Scientist: How can a nanobody cover a helical surface where greasy side chains lie among charged groups and exposed backbone, all needing different partners? The target is ATP synthase subunit delta from Chloroflexota, possibly just one domain of it.

Target: MAQRVSGKRYAQAIFELALREEQLEPWSAQLEMASGILQDEEFSAFLKHAEVPVDQKIRSIGAVLGSLHPLVRNMIDVLVSRGLVDLLPDIREAYVELLDQHAGRQRVGVTSAVELDQPEVDRIAGFVAGLIQKEVVISTQVDESILGGVVIQIGDQLLDGSTRTRLEGLRNRLHSGELTLGS

Starting nanobody: QVQLQESGGGLVQAGGSLRLSCTASGRTFSISAMGWFRQAPGKEREFVATVLTYSGNPDYADSVKGRFTISRDNAKNTVYLQMNSLKPEDTAVYYCAAFSFYPALSYGNYDYWGQGTQVTVSS

A model of the two together, with the target as the first chain:
Amino acid sequence: MAQRVSGKRYAQAIFELALREEQLEPWSAQLEMASGILQDEEFSAFLKHAEVPVDQKIRSIGAVLGSLHPLVRNMIDVLVSRGLVDLLPDIREAYVELLDQHAGRQRVGVTSAVELDQPEVDRIAGFVAGLIQKEVVISTQVDESILGGVVIQIGDQLLDGSTRTRLEGLRNRLHSGELTLGS
Amino acid sequence: QVQLQESGGGLVQAGGSLRLSCTASGRTFSISAMGWFRQAPGKEREFVATVLTYSGNPDYADSVKGRFTISRDNAKNTVYLQMNSLKPEDTAVYYCAAFSFYPALSYGNYDYWGQGTQVTVSS
Repeated sequence: MAQRVSGKRYAQAIFELALREEQLEPWSAQLEMASGILQDEEFSAFLKHAEVPVDQKIRSIGAVLGSLHPLVRNMIDVLVSRGLVDLLPDIREAYVELLDQHAGRQRVGVTSAVELDQPEVDRIAGFVAGLIQKEVVISTQVDESILGGVVIQIGDQLLDGSTRTRLEGLRNRLHSGELTLGS
Repeated sequence: QVQLQESGGGLVQAGGSLRLSCTASGRTFSISAMGWFRQAPGKEREFVATVLTYSGNPDYADSVKGRFTISRDNAKNTVYLQMNSLKPEDTAVYYCAAFSFYPALSYGNYDYWGQGTQVTVSS
């Protein structure tokens, strides 16, 4: 199994270059776009094919991902030449974590039985941001198997926020020091 | 083995629009992506846009994002480039390209190119 540490090392290296180039957000977008294109079943199979010369694989990156910044392109070419293209999604995820940490943003997962509308997401975001004193990035997930309410994950902490009253009770416990929230 | 025919080029005033078309014929079952490249006089050929056949995921050069849209009609083996808000800097010969990702063991050709169509944007 390719180790999580390997993807994180690539992400750290490209993040440090992006920081020096003042390209943190543009390169995040490029990694996302490249990850999506490389997930194409046919393209992925081509890049993994043992009988395709490596130089042709690298040429195809330039043809299909022609918008890439040269330094981002260089990393992807290295992944292709080493047979490691499957690491790119992990690299992108680790890069976004570094970007959020650098920007002072906390990632927050919200799971609900039915899809939340934008005003509900905004209310949850505002509540959690006030609770942890950080800007938050909300990702939503629908899980019809939950019995009710909204489950909020902040780092390693899981909050069962089914009502305002329950969330307010959690706020009180955080002020008393009974709970520790990640970052 | 794959032949590409471009159409839709011409002369247009700045701010105007053009739509380029490129139809593939021959062994089209092997085409995995199609796209557009352009070459202005005295410059190297540069990437404009591509689209994957299966997923439809596109990529655009920064210089054309928001102004150009690539699309594909798989039934007609045709790719389109809608060019809006054209600038004199967009003046170039536009080449259609098709890319095959199917590895034939002795097959030497992974890309195919059209003959180009002139786009001229006047001030």

Colleague: The structures and binding effects here are model predictions, not experimental findings. Numbering runs sequentially along each chain, without an antibody scheme. Each step makes substitutions in the template, the best binder so far.

Scientist: What does N57L/F99Y do, in CDR2 and CDR3?

Colleague: The predicted effect is positive, and this becomes the template. Binder position 57 trades a hydrogen bond to the target's G36 backbone for packing against I37, a natural partner for leucine. Position 99 still meets target A63, and binder F101 gains contact with target E42. Neither substitution can be credited alone.

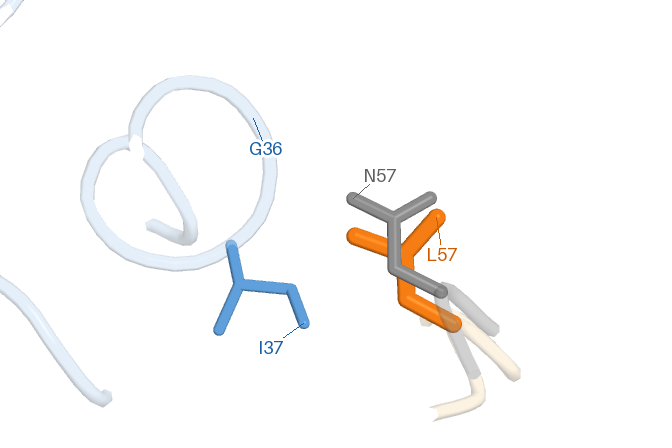
N57L beside target G36 and I37, with the old side chain gray, the new one orange and target residues blue. The close-ups each come from a single predicted structure, whose polar contacts are dashed; the text follows the consensus of the predictions, so the two can differ.

Scientist: And Y54V/L57I, both in CDR2?

Colleague: The predicted effect is strongly negative. In the template, Y54 grazes target E42 and L57 rests on target I37. Both replacements branch near the backbone and might strain the loop, but the variant has no reliable pose to show it.

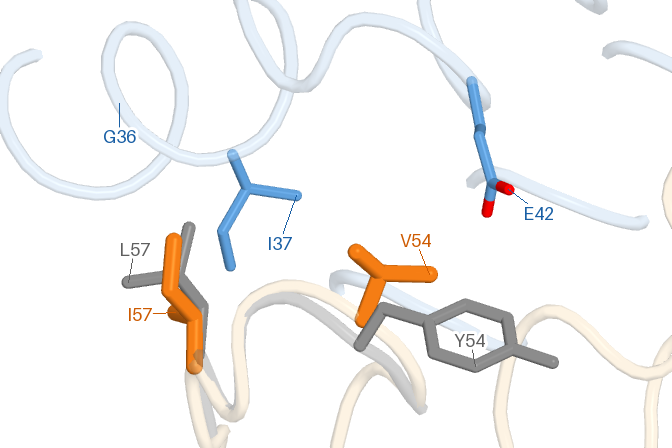
Y54V/L57I laid onto the template's pose, near target G36, I37 and E42.

Scientist: What about S32T in CDR1 with Y54F?

Colleague: Strongly negative in the prediction. Both original residues only brush target E42, and the variant cannot be placed with confidence. Such light contacts don't explain why adding a methyl and removing a hydroxyl costs so much.

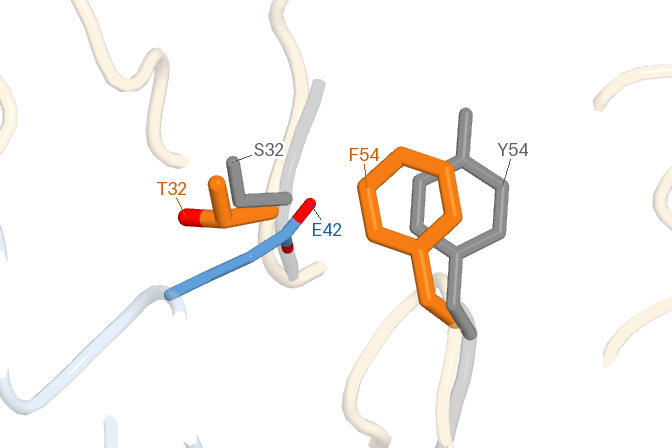
S32T/Y54F overlaid on the template's pose beside target E42.

Scientist: How does D59L/Y110W fare, in CDR2 and CDR3?

Colleague: It has a large negative predicted effect. Binder D59 normally hydrogen-bonds to the target's G66 and S67 backbone and the S67 side chain, while Y110 lies against target F46 and Q56. Leucine cannot make those bonds. The pose changes, and neither new residue keeps a steady contact.

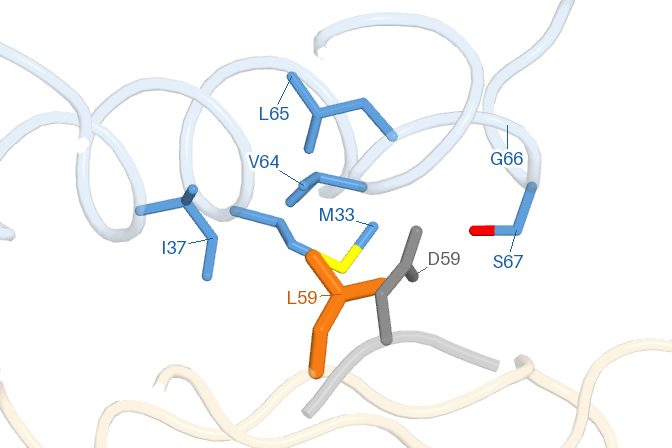
D59L among target M33, I37 and V64 through S67.

Scientist: Suppose two loop tyrosines grow, with Y54W/Y102W?

Colleague: The predicted effect is sharply negative, with no dependable pose. Binder Y102, in CDR3, both touches and hydrogen-bonds to target E42, which Y54 skims. Tryptophan is bulkier and puts its donor elsewhere, so it may fit poorly around that carboxylate.

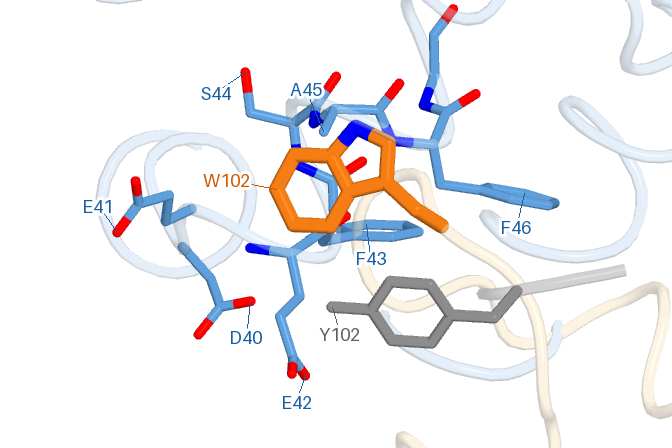
Y102W on the template's pose, alongside target D40 through L47.

Scientist: What happens with Y99F/Y102F in CDR3?

Colleague: Its predicted effect is strongly negative, and its placement is uncertain. Each ring loses a hydroxyl. F99 already sits against target A63 in the starting design, so the likelier culprit is losing the bond from binder Y102 to target E42.

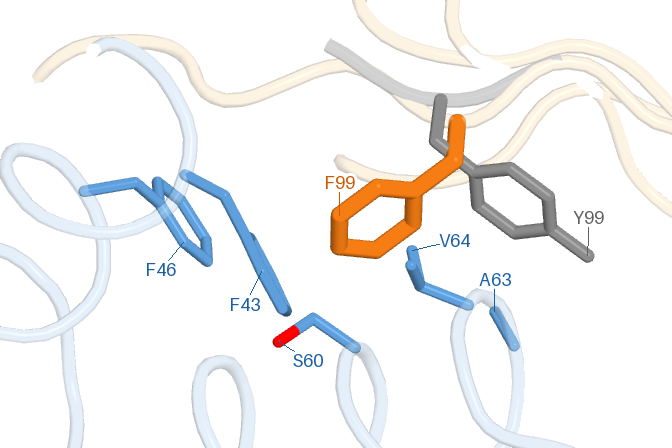
Y99F superimposed on the template's pose, near target F43, F46, A63 and V64.

Scientist: And L52H in CDR2 with F101R in CDR3?

Colleague: Markedly negative, as modelled. Binder L52 leans on target D40 and V64, while F101 nestles among target E42, F43, F46 and V64. No trustworthy pose emerges. Despite the nearby acids, polar replacements may be costly against that mostly hydrophobic patch.

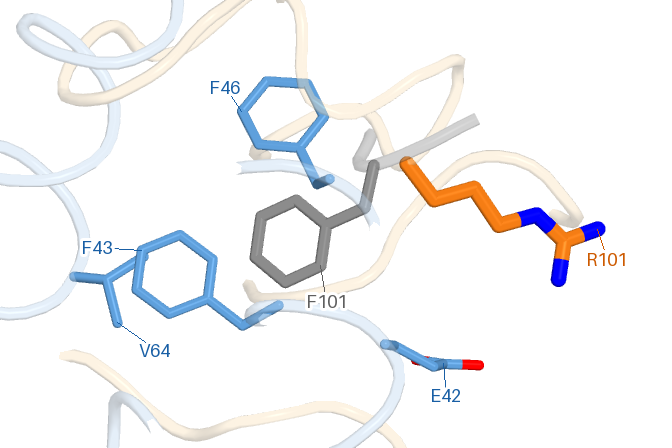
F101R placed on the template's pose among target E42, F43, F46 and V64.

Scientist: What does Y99F/Y110S give?

Colleague: A large negative predicted effect, without a settled pose. Position 99 keeps a ring that could meet target A63, but serine at 110 is probably too short to cover target F46 and Q56 as tyrosine does.

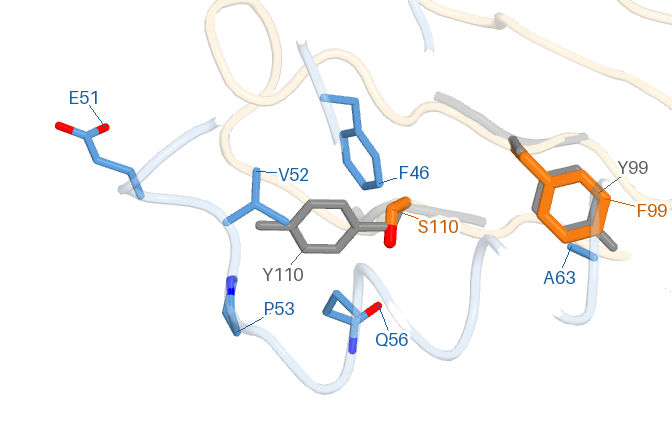
Y99F/Y110S laid onto the template's pose, near target F46, V52, Q56 and A63.

Scientist: How about L57Y/Y110H?

Colleague: The predicted effect is again strongly negative. The template's contacts from L57 to target I37 and from Y110 to target F46 and Q56 cannot be followed into any reliable pose. Histidine keeps a ring, but a smaller, more polar one that may suit F46 less.

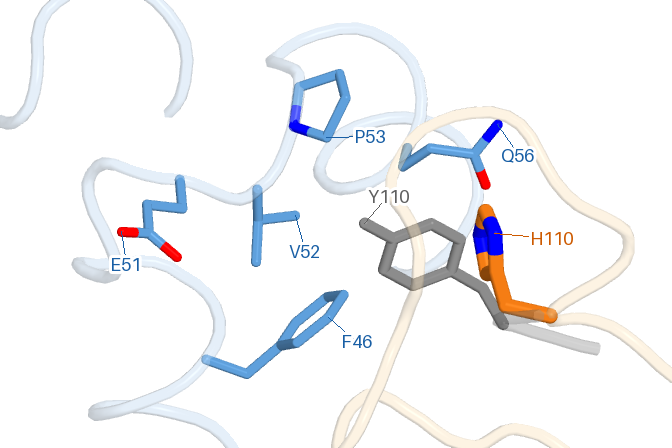
Y110H overlaid on the template's pose, near target F46, V52 and Q56.

Scientist: And L57Y with S100Y in CDR3?

Colleague: Here the predicted effect is negative. Binder Y57 covers target G36 and I37, but Y100 finds no steady partner, where serine grazed target F46. Binder S32 gains a hydrogen bond to target E42, and Y54 and S55 add contacts with target D40. However, binder Y102 loses E42 and Y110 loses F46, which may outweigh those gains.

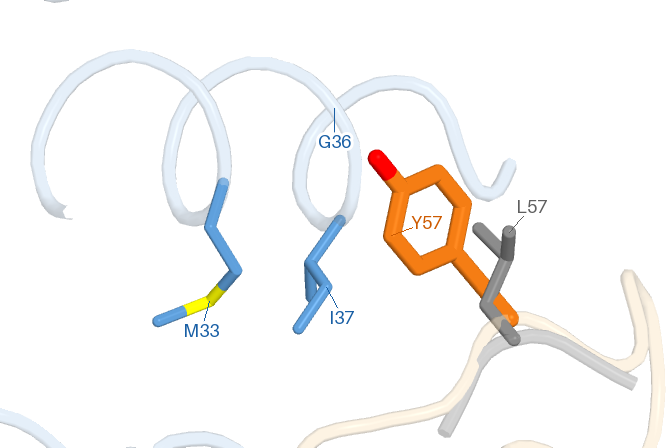
L57Y beside target M33, G36 and I37.

Scientist: What if CDR2 takes on charges, with S55E/L57R?

Colleague: That is strongly negative in the prediction, and the pose is unresolved. Binder S55 hydrogen-bonds to target D40, which glutamate would probably repel. Arginine at 57 would also bring a charge to the nonpolar target I37.

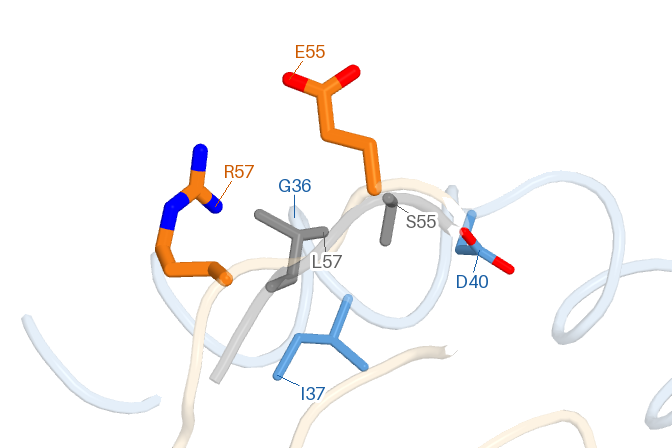
S55E/L57R on the template's pose, with target G36, I37 and D40.

Scientist: What follows from T50N in CDR2 with S100V?

Colleague: A sharply negative predicted effect, with no convincing placement. In the template, T50 lightly touches target A63 and V64, and S100 skims target F46. These slight contacts leave the result unexplained.

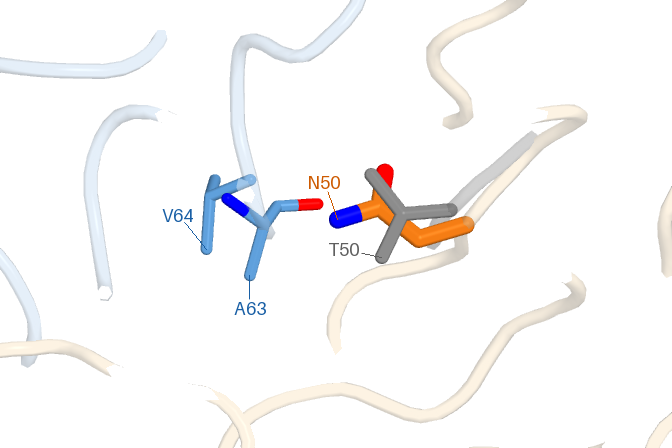
T50N superimposed on the template's pose beside target A63 and V64.

Scientist: And two arginines in CDR3, Y99R/Y110R?

Colleague: The predicted effect is strongly negative, and no clear pose remains. The binder gives up the rings facing target A63, F46 and Q56. Adding positive charge near target R59 may compound the loss.

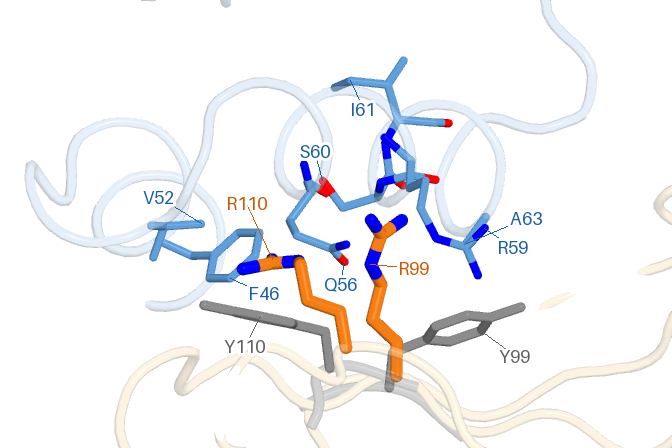
Y99R/Y110R laid onto the template's pose, near target F46, Q56, R59 and A63.

Scientist: What about P58W in CDR2 with D111E in CDR3?

Colleague: The predicted effect is positive, and both substitutions enter the template. Binder W58, like the proline, only grazes target I37. E111 keeps the salt bridge to target R59, and binder P103 now meets target H49 and V52. The longer acid may let CDR3 settle differently, though replacing proline could also matter.

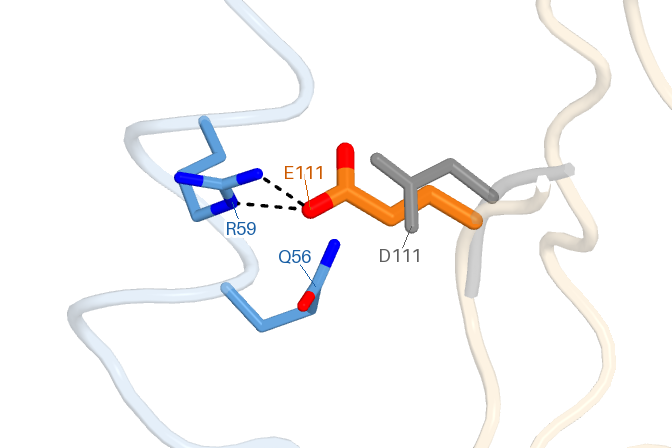
D111E beside target Q56 and R59.

Scientist: How does D59L/Y110I compare with that template?

Colleague: Its predicted effect is strongly negative. Binder L59 lies against target M33, I37 and L65 but forfeits the hydrogen bonds to G66 and S67. Position 110 leaves target F46, V52 and Q56 for R59 and S60. Binder T50 and P103 also lose target V64 and H49, respectively. The new packing apparently cannot repay those losses.

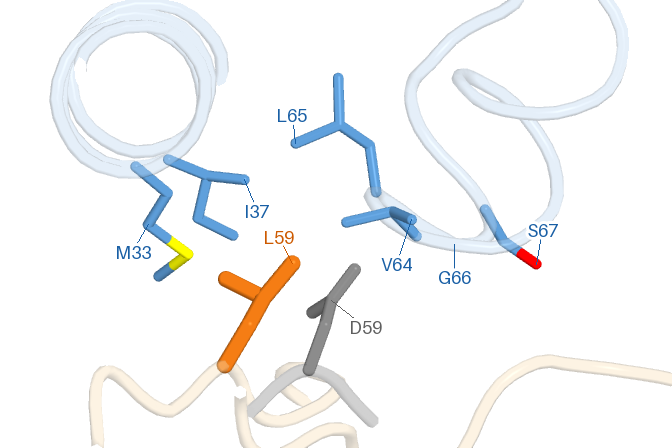
D59L with target M33, I37, L65, G66 and S67.

Scientist: And Y99F/F101V?

Colleague: The prediction shows a large negative effect. Binder F99 retains target A63. V101 still touches target E42, F43 and F46 but no longer reaches V64, and binder Y110 loses target V52. Valine seems too small to span this patch, although its effect isn't isolated.

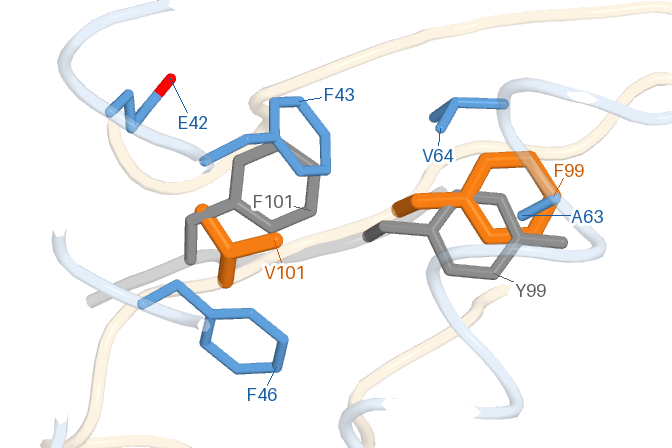
Y99F/F101V among target E42, F43, F46, A63 and V64.

Scientist: What does Y54R/Y99V do?

Colleague: The predicted effect is positive, making this the template. Binder R54 keeps tyrosine's packing against target E42 and adds a salt bridge, while V99 withdraws to a faint contact with target A63. The charge pairing plausibly drives the gain, but valine may contribute.

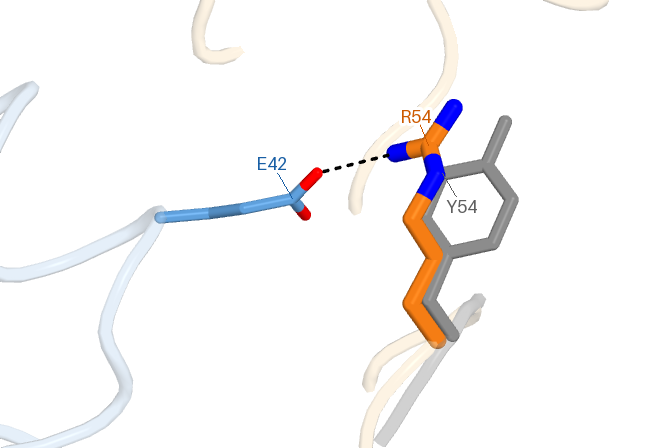
Y54R beside target E42.

Scientist: And T53S/R54Y in CDR2?

Colleague: Strongly negative, by prediction, with no dependable pose. Tyrosine cannot form the salt bridge to target E42, and binder T53 has no steady contact to lose. Earlier templates hold a pose with Y54, so S53 or the presence of V99 may also matter.

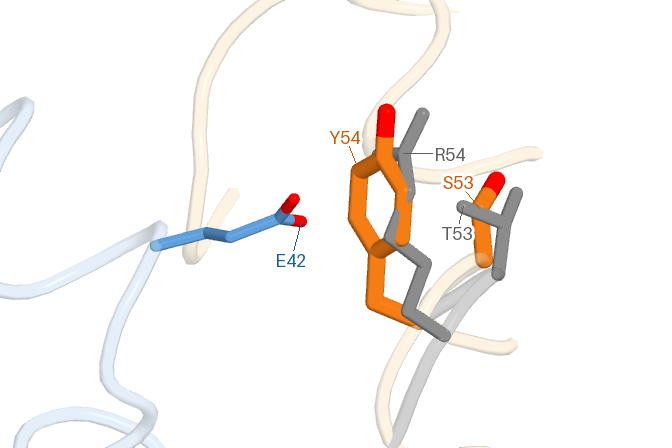
T53S/R54Y overlaid on the template's pose beside target E42.

Scientist: Which design comes out best overall?

Colleague: The one carrying Y54R/N57L/P58W/F99V/D111E, whose predicted effect relative to the start is strongly positive, with a confidently modelled interface.

Its sequence: QVQLQESGGGLVQAGGSLRLSCTASGRTFSISAMGWFRQAPGKEREFVATVLTRSGLWDYADSVKGRFTISRDNAKNTVYLQMNSLKPEDTAVYYCAAVSFYPALSYGNYEYWGQGTQVTVSS

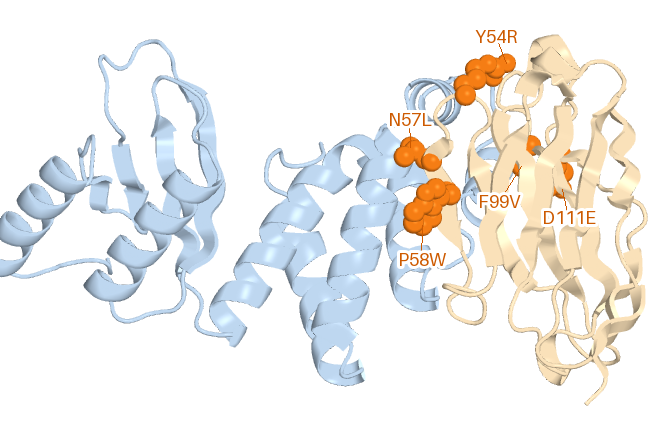
The whole final complex, target pale blue and binder pale orange, with side chains that differ from the start as orange spheres.

Scientist: So what does this target want from a binder?

Colleague: The predictions favor an aromatic center with matched polar partners around it. Binder F101 spans target F43, F46 and V64, Y110 covers target F46, V52 and Q56, and L57 gives target I37 a nonpolar neighbor. Around these, binder D59 hydrogen-bonds to target G66 and S67, and S55 offers a small hydroxyl to target D40. Target E42 takes a cation from binder 54 and a hydroxyl from 102, while target R59 takes an acid from 111. Binder 99 need not be aromatic, at least alongside R54.

The predictions disfavor shrinking or charging the rings at binder 101 and 110, trading the acid at 59 for leucine, removing the hydroxyl at 102, and facing target D40 with another acid. Because every step pairs substitutions, each of these single-position preferences remains an inference.